# Antibody mutations against an Olivibacter DUF2997 protein

A tryptophan on a strand of the target, a DUF2997 domain-containing protein from Olivibacter, meets both chains of the starting antibody Fv. The structures and binding effects described here are all computed predictions, not measurements.

Target: MPSFEIEAIINGIPQKVTVKTEETTDGVPYYVCSIAGEQVSEIRNDIDDTWLQLWGNLDKQSVKSIGEEIEKVHH

Starting antibody: VH: EVQLVQSGAEVKKPGSSVKVSCKASGYTFSNLVIHWVRQAPGQSLEWIGYINTGNGNTDYNQKFKNRATLTVDNPTNTAYMELSSLRSEDTAFYYCVNHRGRSDYWGQGTLVTVSS VL: DIQLTQSPSTLSASVGDRVTITCRASESINEDLILLITWFQQKPGKAPKLLMYALSILASGVPSRFSGSGSGTEFTLTISSLQPDDFATYYCQQDYYFLWSFGQGTKVEVK

The two are predicted to dock like this:
């Protein structure tokens, strides 16, 4: 799947995040997020426009920031 | 690659404190979230709390909030868990844990034995 | 907070069996919160090993005979054909922004 880059606020600091779309074993899509070549999180959009961290080290606000930037790329 | 290496086994008296260290190596990210988990012999896993090594933020399982203290020494990439007012039921293996991507990293565990 | 209860506590099985382990959550304080369940495998004398996370994502190196599913408050781990390496204790875990809770474990042992 294609990867793309966004700028998001991570722990209060603007950072370039590389985002790659992947799927679970049962076909549910999610986003793998890397900073400087290191994977920092995997996130998924929830039905209420919230973003869930599936696995990773980011706080809730950082996850929200990434999700909002992904939504901008969507269209 | 991240490796978590913990300090050695401890034997403690009731009422004392223990401080377990967890040294991270292979570190390529500026901060880690280090969780602490314990397991009494033959028993289930029990979460103690976490610390973010970059900013020092912590939170604790309410059961441990008044007795556990999580700290970090960034120059040595070492996290610490201190448990005070030890009781016999605190006898357990203590683990530090970090997860990154599709993997997790567990320390080898530190047996803390509390007996008179 | 959320309590996780696993069933069964102990399961006797033979190589080749289909094994299903259930993790049930108490009701969430926040009804908008979708529960994401992680599964760990632990063998005697060793630290737990990540098996599966976010309900159904396999950890690196975990064979495809392991699968997970669930929704609401009930979640399952399935081993489609049990292998000798799979005799172990399995724990479910919930992670909500670094706040963790564990199920009590399910021991899978030789019949």

Numbering runs sequentially along each chain. Antibody residues are marked heavy or light; all others, including that tryptophan, Trp55, are the target's. Each trial modifies the parent, the best design so far, which stays unchanged unless a variant replaces it.

## Trial 1

Problem: Light Tyr97 in CDR-L3 hydrogen-bonds to the Trp51 backbone and packs against Asp59 and Lys60. What does light Tyr97Arg do?

Solution: The predicted effect is negative, and no reliable binding pose emerges. Arginine probably suffers from lacking the ring and bringing positive charge near Lys60.

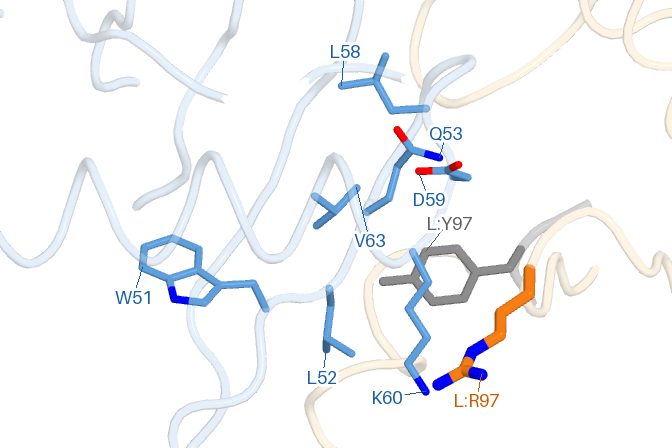
Light Tyr97Arg overlaid on the parent's pose near Trp51, Asp59 and Lys60, with the old side chain gray, the new orange and the target blue. The close-ups each come from a single predicted structure, whose polar contacts are dashed; the text goes by what most predictions agree on, which may be fewer bonds.

## Trial 2

Problem: Heavy His99 in CDR-H3 rests against Trp55. How does heavy His99Tyr fare?

Solution: With a positive predicted effect, it becomes the parent. Tyrosine keeps the Trp55 contact and adds a backbone hydrogen bond to Asn57, which may outweigh heavy Arg100's lost packing on Glu38.

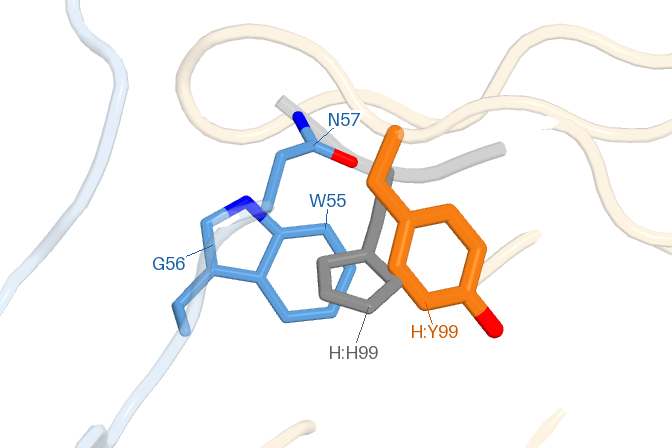
Heavy His99Tyr beside Trp55, Gly56 and Asn57.

## Trial 3

Problem: Heavy Asn31 in CDR-H1 grazes Asn11, Gln15 and Asn57. What comes of heavy Asn31Gln?

Solution: The predicted effect is neutral. The longer amide only brushes Ile35, Glu38 and Asn57, apparently remaining peripheral.

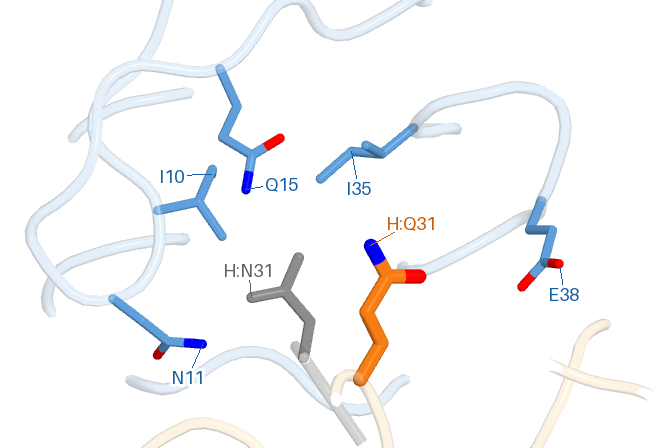
Heavy Asn31Gln near Asn11, Gln15, Ile35 and Glu38.

## Trial 4

Problem: Heavy Arg102 forms salt bridges with Glu22 and Glu42 and hydrogen-bonds to Tyr30. Light Ile34 touches Asp46, while heavy Tyr27 has no stable contact. What about heavy Tyr27Arg/heavy Arg102Leu/light Ile34Ser?

Solution: The predicted effect is strongly negative, leaving the pose uncertain. Leucine cannot form those salt bridges, a plausible cause, though no mutation is isolated.

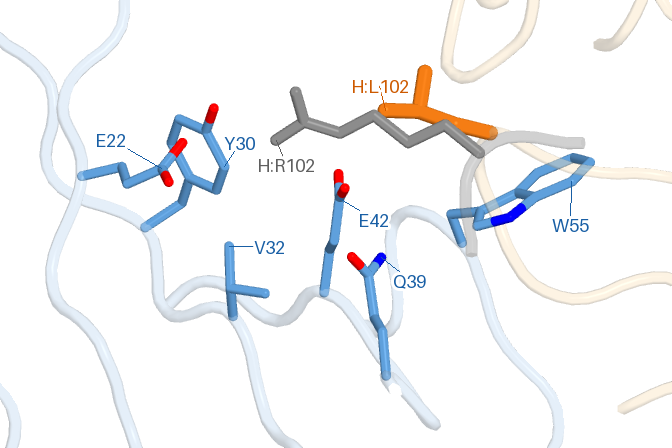
Heavy Arg102Leu overlaid on the parent's pose near Glu22, Tyr30 and Glu42.

## Trial 5

Problem: Heavy Arg100 pairs with Glu38. Light Tyr97 bonds to the Trp51 backbone and touches Asp59, Lys60 and Val63. What follows from heavy Arg100Asn/light Tyr97Phe?

Solution: A strongly positive predicted effect makes this the parent. The pose shifts, and heavy Asn100 packs on Trp55 and bonds backbone to backbone with Gly56. Light Phe97 keeps the packing without the hydroxyl, and heavy Arg102 trades Glu22 for Gln39 and Trp55. Either mutation, or both, could be responsible.

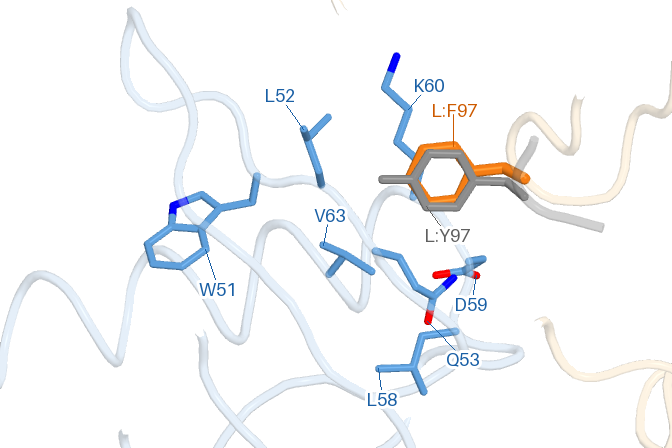
Light Tyr97Phe near Trp51, Asp59, Lys60 and Val63.

## Trial 6

Problem: Heavy Ser103 in CDR-H3 has no lasting target contact here. How does heavy Ser103Phe compare?

Solution: Its predicted effect is strongly negative. Phenylalanine also makes no lasting contact, so the interface offers no clear explanation.

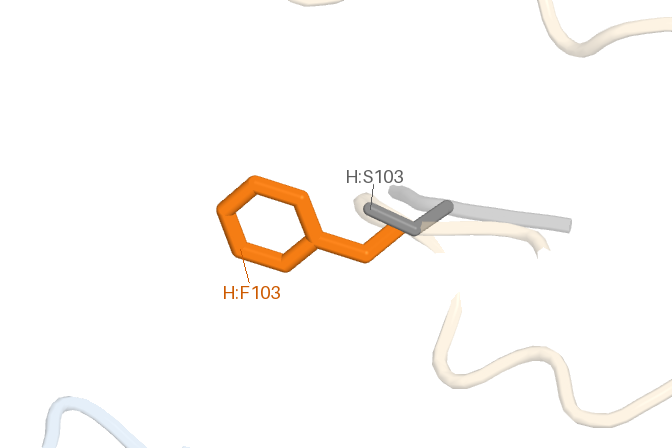
Heavy Ser103Phe, with no target residue close enough to draw.

## Trial 7

Problem: Heavy Asn100 engages Trp55 and Gly56, while light Phe98 in CDR-L3 lies against Asn57 and Asp59. What does heavy Asn100Gly/light Phe98Tyr do?

Solution: The pair has a negative predicted effect. In a shifted pose, tyrosine bonds to the Leu58 and Asp59 backbone, but glycine scarcely reaches Trp55. Either change could carry the cost.

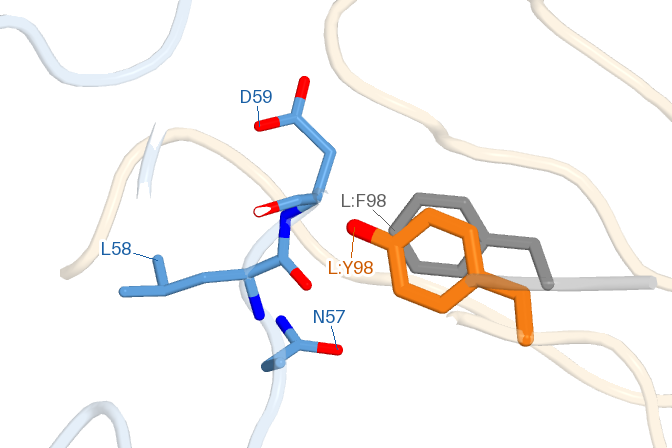
Light Phe98Tyr beside Asn57, Leu58 and Asp59.

## Trial 8

Problem: Light Leu36 in CDR-L1 packs against Leu54. What happens with light Leu36Gln?

Solution: The predicted effect is negative. Glutamine still touches Leu54 and bonds to the Gln53 backbone, but light Ala54 loses its Leu54 contact. This hydrophobic patch probably prefers a nonpolar partner.

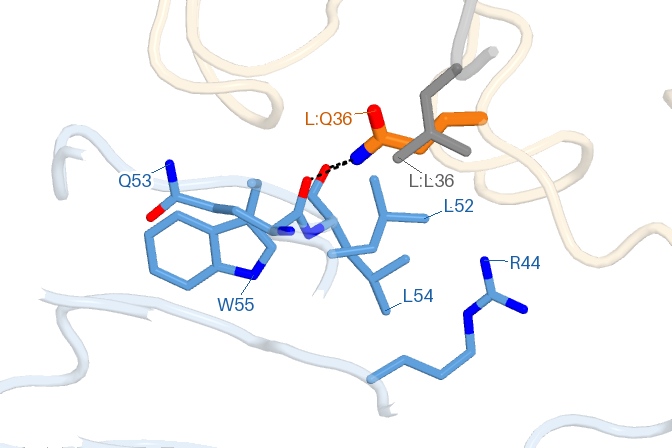
Light Leu36Gln near Gln53, Leu54 and Trp55.

## Trial 9

Problem: Light Phe98 contacts Asn57 and Asp59. How does light Phe98Tyr fare alone?

Solution: The predicted effect is strongly negative. Tyrosine bonds to Gln53 and the backbone of Gly56, Asn57 and Leu58, but Asp59 packing disappears, as does light Tyr53's contact with Trp55. The new bonds may not repay the cost of shedding water from the hydroxyl.

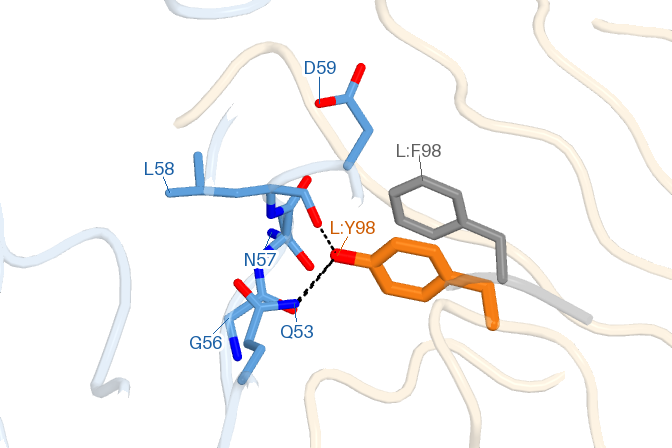
Light Phe98Tyr among Gln53, Gly56, Asn57 and Leu58.

## Trial 10

Problem: Heavy Asn31 has no persistent contact, and light Phe97 lies on Asp59, Lys60 and Val63. What results from heavy Asn31Phe/light Phe97Tyr?

Solution: Together they have a strongly negative predicted effect. The Trp51 bond returns and heavy Phe31 grazes Asn57, but the pose shifts and heavy Asn100 loses Trp55 and Gly56. That loss may matter, whichever mutation causes it.

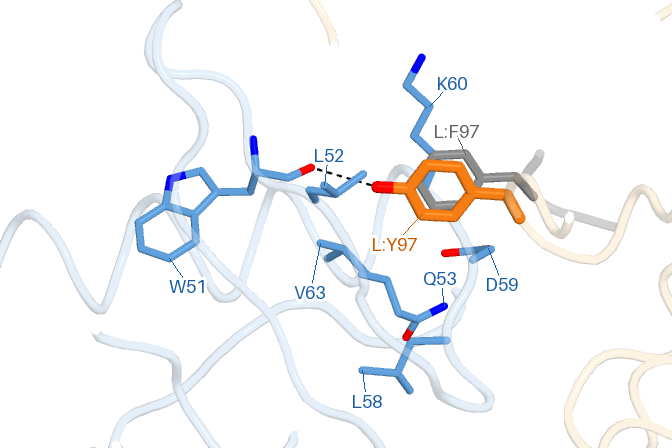
Light Phe97Tyr near Trp51, Gln53, Lys60 and Val63.

## Trial 11

Problem: Heavy Tyr99 now makes a backbone hydrogen bond to Asn57. What does heavy Tyr99Arg do?

Solution: The predicted effect is positive, giving a new parent. Arginine packs on Trp55, possibly as a cation against the aromatic ring. The pose shifts, and heavy Asn100 exchanges its earlier contacts for a backbone bond to Trp55. Heavy Gly101 gains one to Gln39, which may also help.

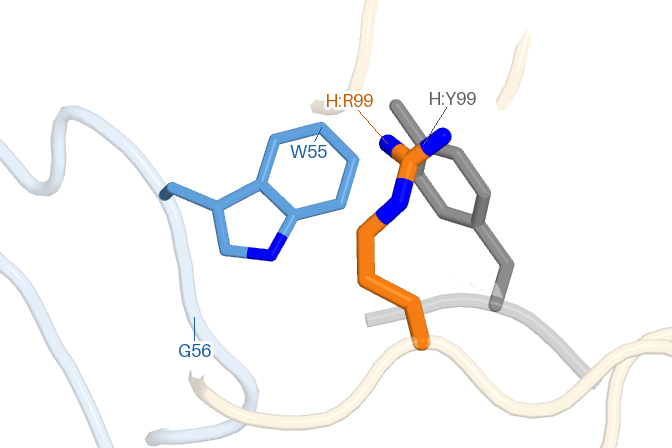
Heavy Tyr99Arg beside Trp55 and Gly56.

## Trial 12

Problem: Light Tyr53, a framework residue, hydrogen-bonds to Glu42 and packs against it and Trp55. How does light Tyr53Arg fare?

Solution: A strongly negative predicted effect comes with no dependable pose. Arginine could pair with glutamate, but probably cannot replace a ring that fits against both residues.

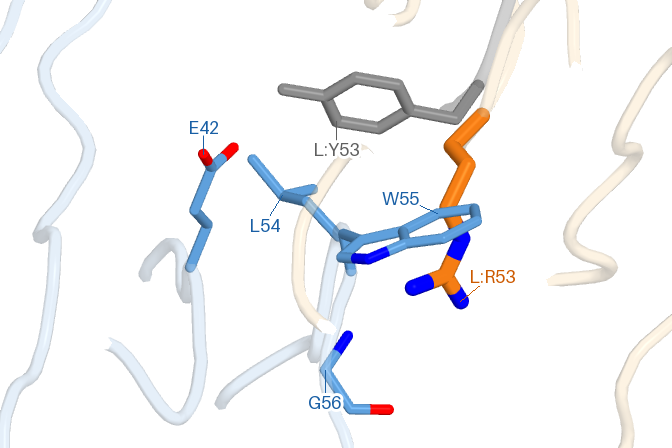
Light Tyr53Arg overlaid on the parent's pose near Glu42 and Trp55.

## Trial 13

Problem: Heavy Gly101 bonds through its backbone to Gln39, and light Ile57 in CDR-L2 brushes Leu54. What about heavy Gly101Lys/light Ile57Gln?

Solution: The predicted effect is strongly negative, and no convincing pose is found. Lysine may crowd CDR-H3, although the light mutation could also contribute.

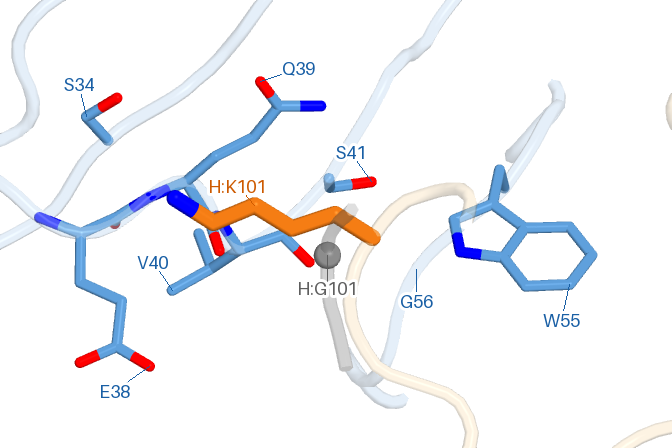
Heavy Gly101Lys overlaid on the parent's pose near Gln39, Val40 and Trp55.

## Trial 14

Problem: Heavy Asn100 makes a backbone bond to Trp55. What comes of heavy Asn100Tyr?

Solution: This has a strongly negative predicted effect. Tyrosine bonds to and packs on Glu38 instead, while heavy Gly101 and heavy Arg102 lose Gln39. The bulky ring seems to displace the loop.

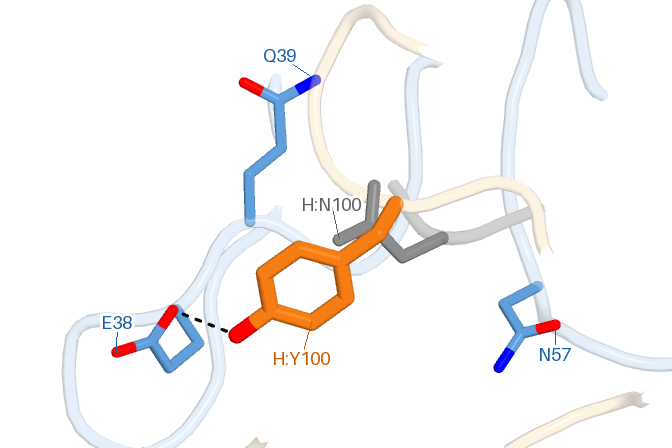
Heavy Asn100Tyr near Glu38, Gln39 and Asn57.

## Trial 15

Problem: Light Phe97 packs against Gln53, Asp59, Lys60 and Val63. What does light Phe97Gly do?

Solution: The predicted effect is strongly negative, with the pose left unresolved. Removing the ring presumably leaves this surface uncovered and loosens the loop.

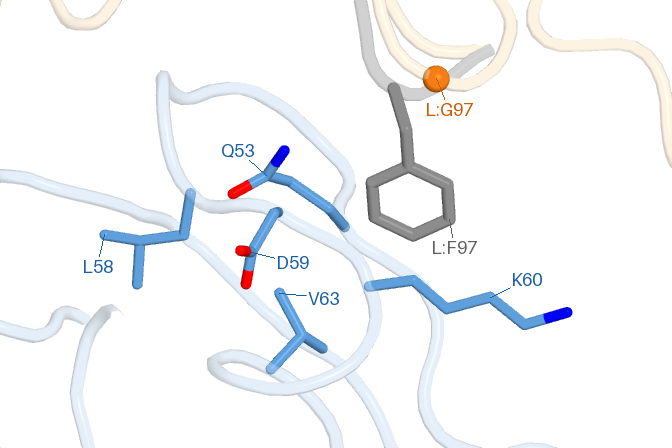
Light Phe97Gly overlaid on the parent's pose near Asp59, Lys60 and Val63.

## Trial 16

Problem: Heavy Ser103 grazes Trp55. In CDR-L1, light Ile34 touches Asp46 and Leu52, while light Ile37 has no stable contact. How does heavy Ser103Phe/light Ile34Val/light Ile37Leu compare?

Solution: The predicted effect is about neutral. Valine keeps only Leu52, and the other two positions stay marginal. Heavy Phe103's earlier penalty may depend on context.

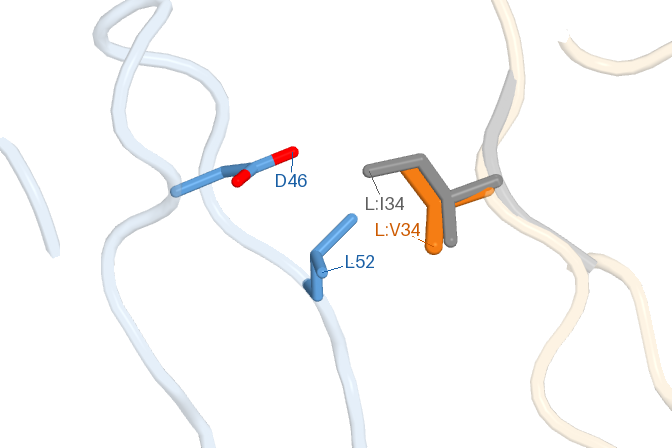
Light Ile34Val beside Asp46 and Leu52.

## Trial 17

Problem: Heavy Gly101 has its backbone bond to Gln39. What happens with heavy Gly101Phe?

Solution: Here the predicted effect is negative. The ring packs on Val32, Gln39 and Glu42, and heavy Arg102 gains a Glu42 salt bridge, but the backbone bond disappears. Glycine probably permits a closer backbone approach.

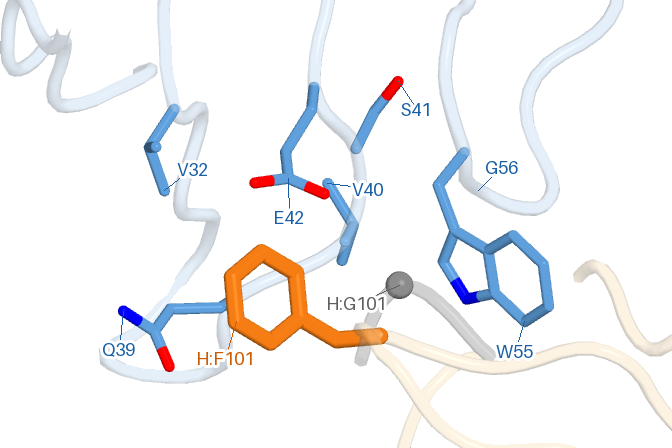
Heavy Gly101Phe among Val32, Gln39 and Glu42.

## Trial 18

Problem: Heavy Asn31 grazes Asn11, heavy Ser103 grazes Trp55, and light Ile34 touches Asp46 and Leu52. What follows from heavy Asn31Pro/heavy Ser103Phe/light Ile34Val?

Solution: The predicted effect is positive, and all three are kept. Both heavy positions remain marginal, and valine has no stable contact. Heavy Phe29 gains Leu58 and light Leu35 gains Arg44, though light Asp32 nears the like-charged Asp46. Proline may stiffen CDR-H1, but no variant isolates it.

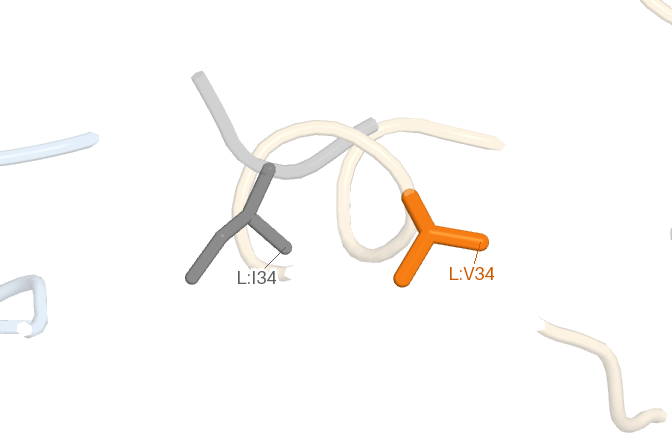
Light Ile34Val, with the old binder overlaid on the new pose and no target residue close enough to draw.

## What this target wants

The trial 18 design is best overall, with a confidently modelled interface and a large predicted gain over the start.

Final antibody: VH: EVQLVQSGAEVKKPGSSVKVSCKASGYTFSPLVIHWVRQAPGQSLEWIGYINTGNGNTDYNQKFKNRATLTVDNPTNTAYMELSSLRSEDTAFYYCVNRNGRFDYWGQGTLVTVSS VL: DIQLTQSPSTLSASVGDRVTITCRASESINEDLVLLITWFQQKPGKAPKLLMYALSILASGVPSRFSGSGSGTEFTLTISSLQPDDFATYYCQQDYFFLWSFGQGTKVEVK

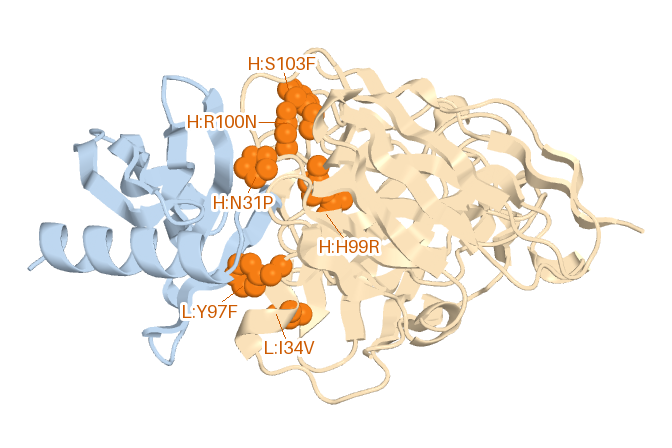
The final complex, with the target pale blue, the antibody pale orange and side chains that differ from the start as orange spheres.

The predictions favor surrounding Trp55 with heavy Arg99, heavy Asp104, light Leu50 and light Tyr53, whose ring and hydroxyl also engage Glu42. Compact heavy Asn100 and heavy Gly101 allow backbone bonds to Trp55 and Gln39, with heavy Arg102 packing alongside on Gln39.

They also favor nonpolar light Leu36 against Leu54, an aromatic ring at light 97 over Asp59, Lys60 and Val63, and phenylalanine at light 98 along Asn57 to Asp59.

They disfavor bulk at heavy 100 and 101, arginine at light 53 or 97, glycine at light 97, and polar replacements at light 36 or 98, even when those add hydrogen bonds.